Nanobody design against a haloacid dehalogenase family hydrolase

The target is a haloacid dehalogenase family hydrolase from Lactobacillaceae.

Target sequence: MDLTFDCYGTLLDTRAIRNWFLKISQQNNLDGQAAWHQFESWEDRLMYGEPTLPYLVLLKRNLAYIDMTLKTGTLFSDQLSQLIAAYQALEPWPEVVTTLRQLRLAGNWVILMSNSTPELMTAHLKSLGHQVDQVILPEQTGCYKPEIKFFKYAAQQVSHDHIHVAMGYWWDVIPCRKMGWPVVWINRNGLTAFADNQPTATLPNLTGLPKFIQQFSESN

Starting nanobody sequence: DVQLVESGGGLVQPGGSLRLSCAYSGSTSDIRSIDWYRQAPGKERELVAGIYRIVGLPADSTNYADSVKGRFTISRDSAKNTVYLQMNSLKPEDTAVYYCNAEVRRNRLASDYWGQGTQVTVSS

All structures and outcomes here are computed predictions, and none has been confirmed by experiment.

Trial 1. With R32H in CDR1 and I54F in CDR2, the modelled interface improves. Binder residue 54 keeps its packing on target Leu125 and trades Gln134 for His130 and Val132, suggesting that a ring suits this patch. Binder Arg32 lies against target Trp109, whereas His32 only grazes Arg104, His130 and Val132. Hydrogen bonds also appear from binder Ser61 to target His130 and from binder Arg108 to target Ser159. Both mutations enter the working design, their separate effects unknown.

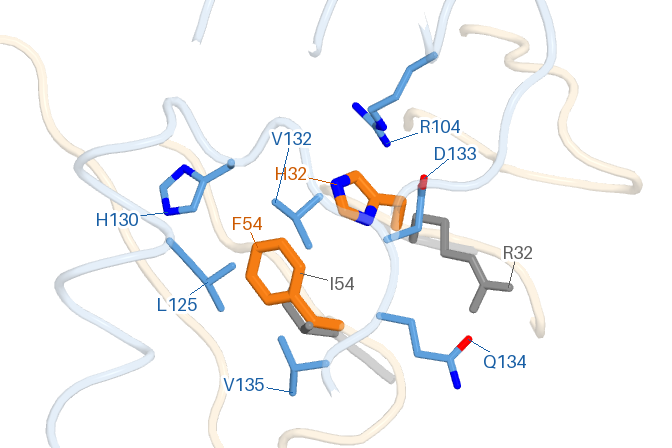
I54F and R32H near target Arg104, Leu125, His130 and Val132, with old side chains gray, new ones orange and target residues blue. Here and below, any dashes link polar atoms that lie close in one sampled model; a bond that most other predictions lack is treated as absent in the text.

Trial 2. V55Y in CDR2 is computed to be strongly unfavorable. Binder Val55 makes backbone-to-backbone hydrogen bonds with target Asp133 and Val135 and rests against Gln134. The tyrosine variant cannot be placed reliably, perhaps because such close backbone pairing leaves little room for a large ring. Val55 stays.

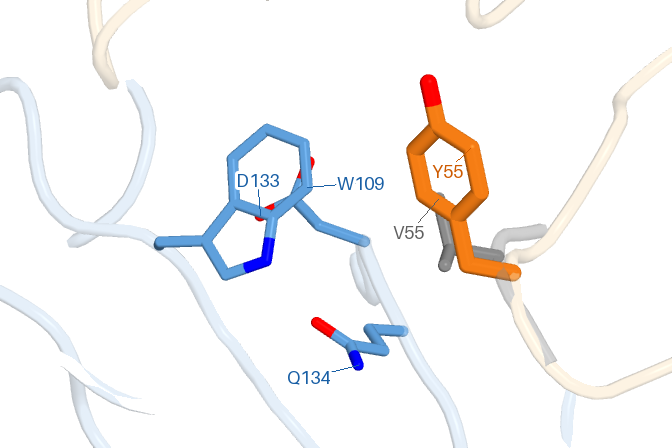
V55Y beside target Trp109, Asp133 and Gln134.

Trial 3. The CDR2 mutant L57F is predicted to bind better. Phenylalanine retains leucine's contacts with target Pro118, Met121 and Val135 and extends to Thr122, Leu125 and Leu137, apparently covering this largely hydrophobic surface more fully. Elsewhere, binder Val55 reaches target Trp109, and hydrogen bonds join binder His32 to the target's His130 backbone and the binder's Gly56 backbone to target Gln140. L57F is carried forward.

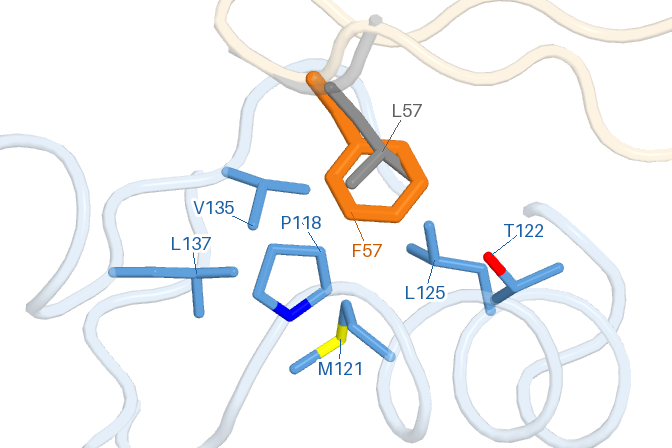
L57F among target Pro118, Met121, Thr122, Leu125, Val135 and Leu137.

Trial 4. R105V and D112Q are made in CDR3, and the modelled interface deteriorates sharply. Despite the nearby positive charge of target Arg104, binder Arg105 forms a salt bridge with target Asp133, hydrogen-bonds to the backbones of Arg104 and Asn108, and lies against Arg104 and Trp109. Valine keeps only the Trp109 contact. Binder residue 112 has no stable contact in either form, so losing the arginine is the likelier cause. Neither mutation is kept.

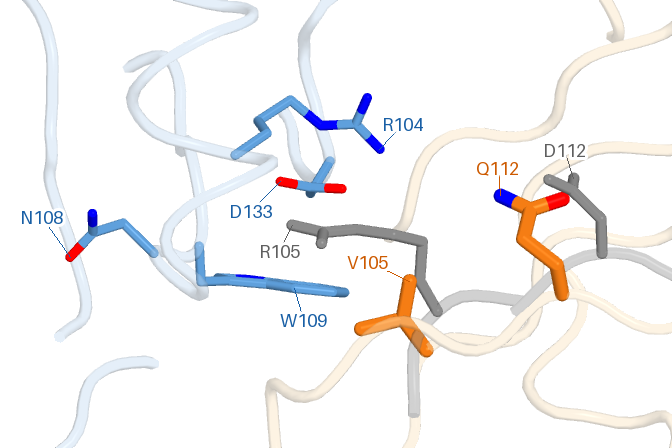
R105V and D112Q with target Arg104, Asn108, Trp109 and Asp133.

Trial 5. With F57R, the nanobody is predicted to bind much worse. No dependable pose emerges. A flexible, charged side chain is plausibly a poor replacement for a ring against target Pro118, Met121, Leu125 and their nonpolar neighbors. The working design retains Phe57.

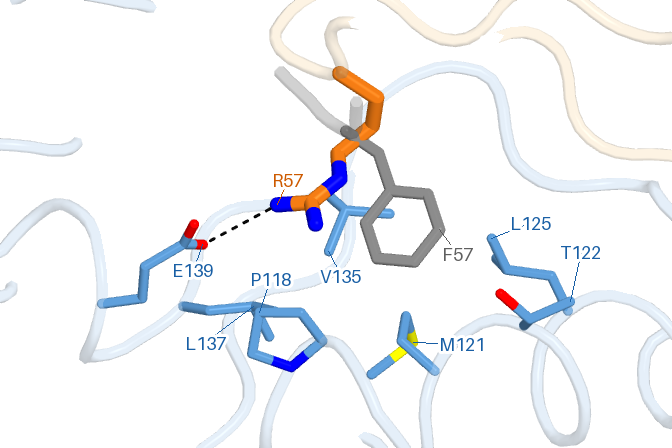
F57R near target Pro118, Met121, Leu125, Leu137 and Glu139.

Trial 6. The CDR2 pair Y52E and G56T is computed to be highly unfavorable. In the working design, Tyr52 leans on target His130 and the Gly56 backbone bonds to target Gln140. The variant's placement is too uncertain to assign contacts. Lost aromatic packing or reduced backbone freedom could be responsible, and both mutations are dropped.

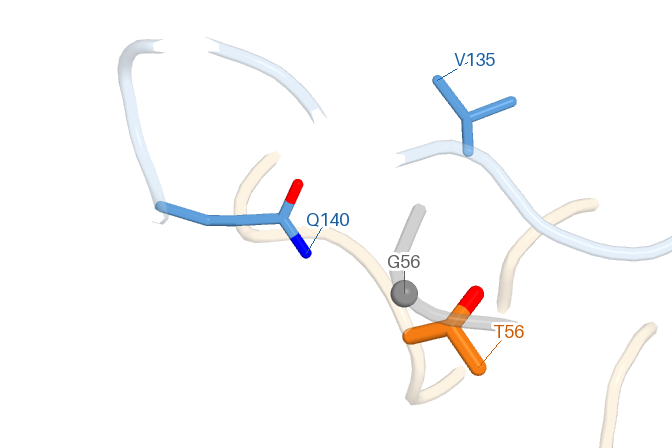
G56T beside target Val135 and Gln140.

Trial 7. Under F54G and L109M, the modelled interface deteriorates severely. Glycine removes the binder ring that meets target Leu125, His130 and Val132, and the complex has no reliable arrangement. Binder Leu109 in CDR3 has no consistent contact to lose, which points toward F54G as the cause. The working design is unchanged.

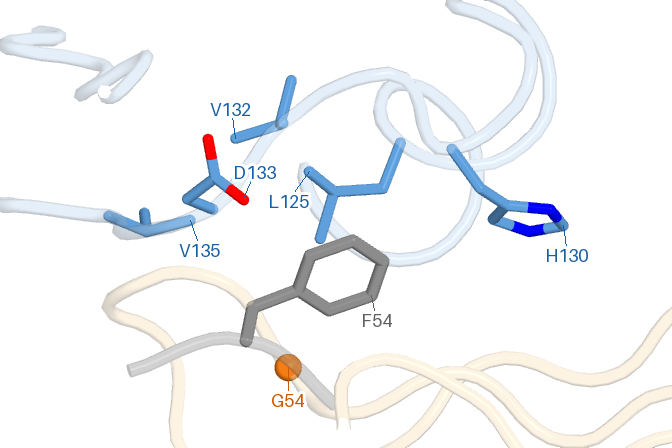
F54G, laid onto the earlier design's pose, near target Leu125, His130 and Val132.

Trial 8. A variant carrying G56Q and R105S is predicted to bind far worse. Binder Gln56 touches target Val135 and bonds to its backbone, replacing glycine's bond to Gln140. Binder Ser105 still meets target Trp109 but lacks arginine's salt bridge and hydrogen bonds. Binder Val55 also loses its backbone bond to target Asp133, so the damage may involve both loops. Both mutations are discarded.

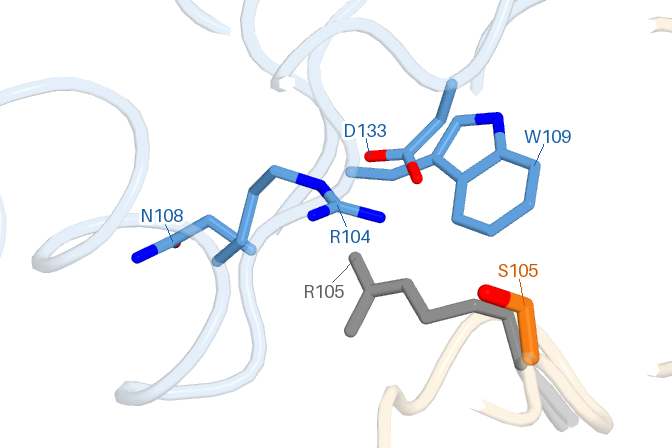
R105S with target Arg104, Asn108, Trp109 and Asp133.

Trial 9. Together, H32N and R105T are computed to be strongly unfavorable. In the working design, His32 hydrogen-bonds to target Arg104 and the His130 backbone, while Asn32 merely brushes Arg104. Binder Thr105, like valine and serine, holds on only to target Trp109. These short, neutral side chains probably lack the reach and charge to engage target Asp133, although none is tested alone. His32 and Arg105 remain in the binder.

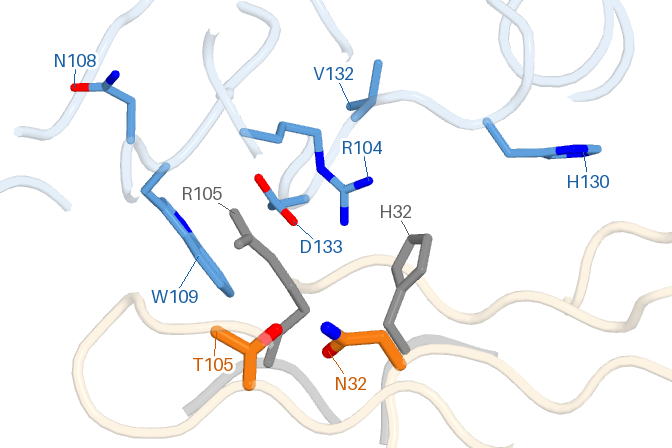
R105T and H32N near target Arg104, Trp109, His130 and Asp133.

Trial 10. F57L is paired with A59N in CDR2, and the modelled interface deteriorates markedly. Returning to leucine gives up target Thr122, Leu125 and Leu137, along with the neighboring contacts gained in trial 3. Binder Asn59 also loses alanine's faint contact with target Thr122. The result agrees with the earlier preference for phenylalanine, though A59N may add to the cost. Neither is adopted.

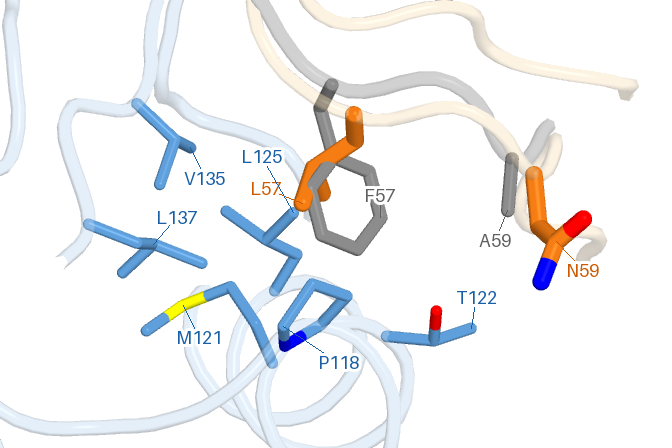
F57L and A59N with target Pro118, Met121, Thr122, Leu125 and Leu137.

Trial 11. With F57Y and the CDR3 mutation R108F, the design is predicted to bind much worse. Binder Arg108 lies along target Met1, Gly107 and Trp109, with a salt bridge to Asp2 and a hydrogen bond to Ser159. A phenylalanine side chain can make neither polar interaction, while binder Tyr57 would bring a hydroxyl toward a mostly nonpolar patch. The variant yields no trustworthy pose to settle the cause, and it is set aside.

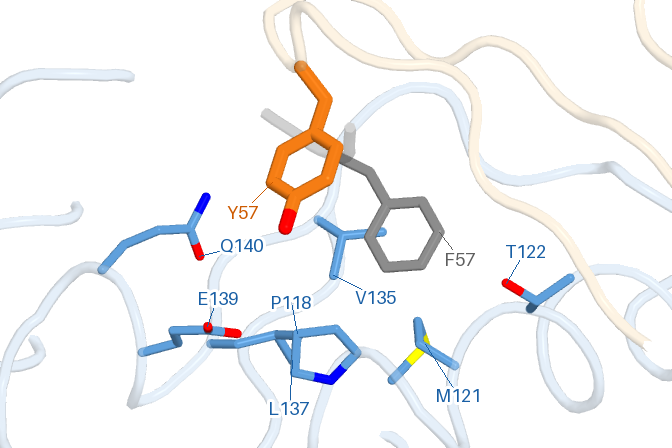
F57Y near target Pro118, Met121, Leu137, Glu139 and Gln140.

Trial 12. Combining H32R with F54V is computed to be very unfavorable. Binder Val54 meets target Leu125 and Gln134, as the original isoleucine does, and leaves His130 and Val132. Binder Arg32 gives up histidine's hydrogen bonds and only skims target Trp109. This near reversal of trial 1 supports keeping His32 and Phe54 but does not separate their roles.

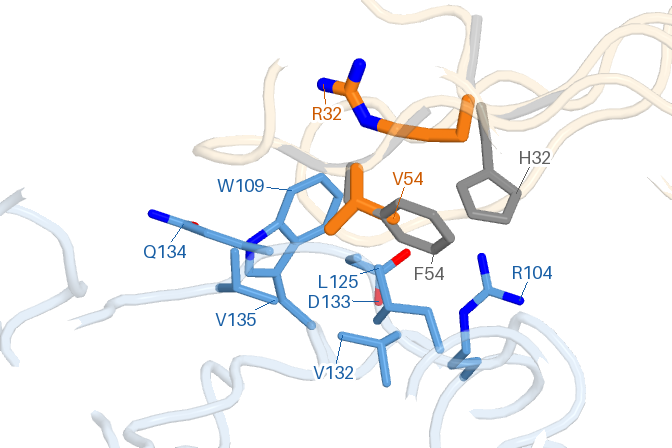
F54V and H32R with target Arg104, Trp109, Leu125, Val132 and Gln134.

Trial 13. L109I leaves the modelled interface essentially unchanged. Neither isomer makes a lasting contact with the target, which probably explains the indifference. The working design keeps Leu109.

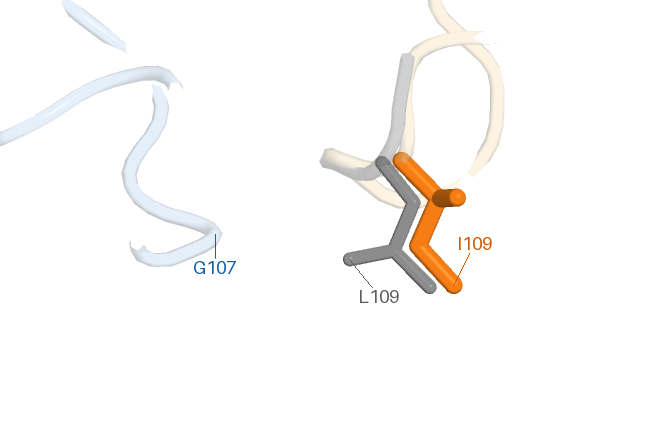
L109I near target Gly107.

Trial 14. The double mutant Y52P and R108A is predicted to bind far worse. Its position on the target is unresolved. Proline removes the binder ring beside target His130 and may distort CDR2, while alanine is presumably too short to span target Met1, Asp2 and Trp109. Neither mutation goes forward.

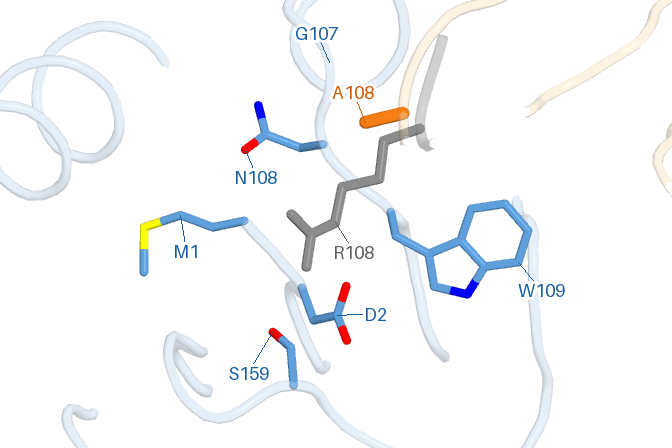
R108A, laid onto the earlier design's pose, near target Met1, Asp2, Trp109 and Ser159.

Trial 15. When R108Y and A110I are introduced in CDR3, the modelled interface improves. Binder Tyr108 packs against target Met1, Asp2, Gly107, Asn108 and Trp109 and hydrogen-bonds to Asp2, so arginine's salt bridge appears dispensable here. Binder Ile110 reaches target Arg104 and Leu105, where alanine has no stable contact. Binder Glu103 gains a salt bridge to target Arg101, while binder Arg105 loses its bond to the target's Arg104 backbone. Broader packing at either mutated position could explain the gain, and both mutations join the working design.

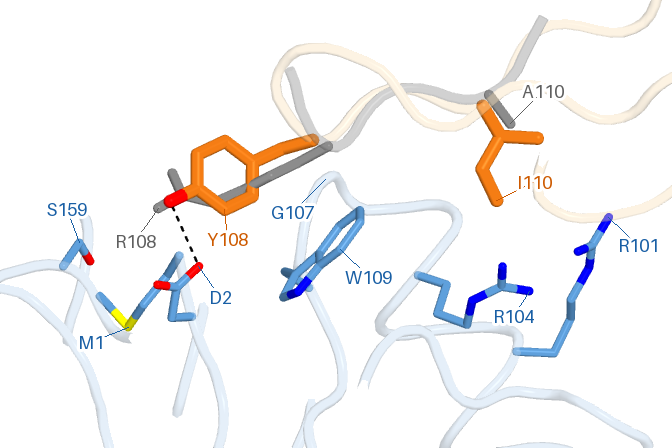
R108Y and A110I with target Met1, Asp2, Arg101, Arg104 and Trp109.

Trial 16. F54L with I110T is computed to be strongly unfavorable. Binder Leu54 touches target Leu125 and Asp133 but no longer His130 or Val132. The binder's smaller, more polar Thr110 scarcely reaches target Arg104 and Leu105. Thinner packing at either site may be responsible, and both mutations are rejected.

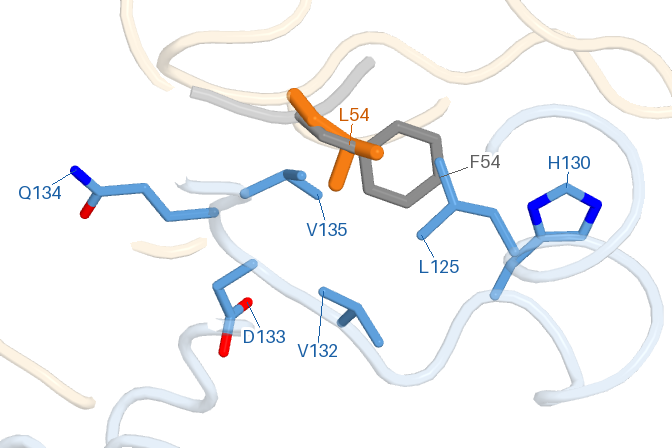
F54L beside target Leu125, His130, Val132 and Asp133.

The best design overall comes from trial 15. It carries R32H, I54F, L57F, R108Y and A110I and is predicted to bind far better than the starting nanobody.

Final sequence: DVQLVESGGGLVQPGGSLRLSCAYSGSTSDIHSIDWYRQAPGKERELVAGIYRFVGFPADSTNYADSVKGRFTISRDSAKNTVYLQMNSLKPEDTAVYYCNAEVRRNYLISDYWGQGTQVTVSS

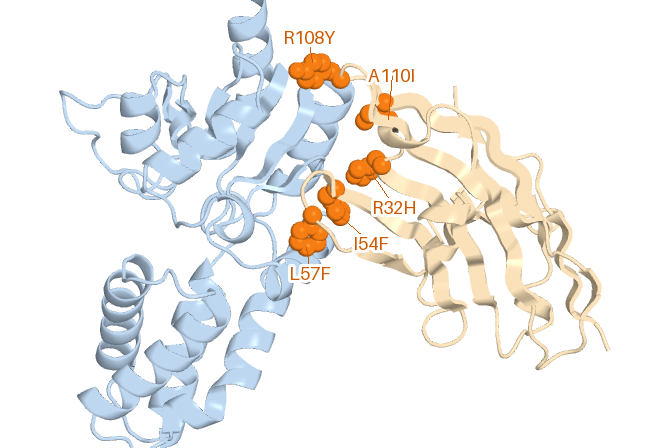
The whole final complex, with the target pale blue, the binder pale orange and side chains that differ from the start as orange spheres.

In CDR2, the predictions favor aromatic packing around a closely paired backbone. The clearest case is binder Phe57, which outperforms leucine and arginine on the hydrophobic surface around target Met121 and Leu125. Compact Val55 is preferred to tyrosine where the binder's backbone pairs with target Asp133 and Val135. Paired mutations also support binder His32, Tyr52 and Phe54 around target His130, and glycine at binder position 56.

In CDR3, where the evidence for these preferences comes from paired mutations, the predictions favor a long, positive Arg105 facing target Asp133, a hydrogen-bonding aromatic Tyr108 by target Asp2 and Trp109, and a hydrophobic Ile110 against target Arg104 and Leu105. Binder Glu103, never varied, supplies salt bridges to target Arg101 and Arg104. Across the binder, the predictions argue against a bulky ring at 55, positive charge at 57, loss of the ring at 52 or 54, and short neutral side chains at 105.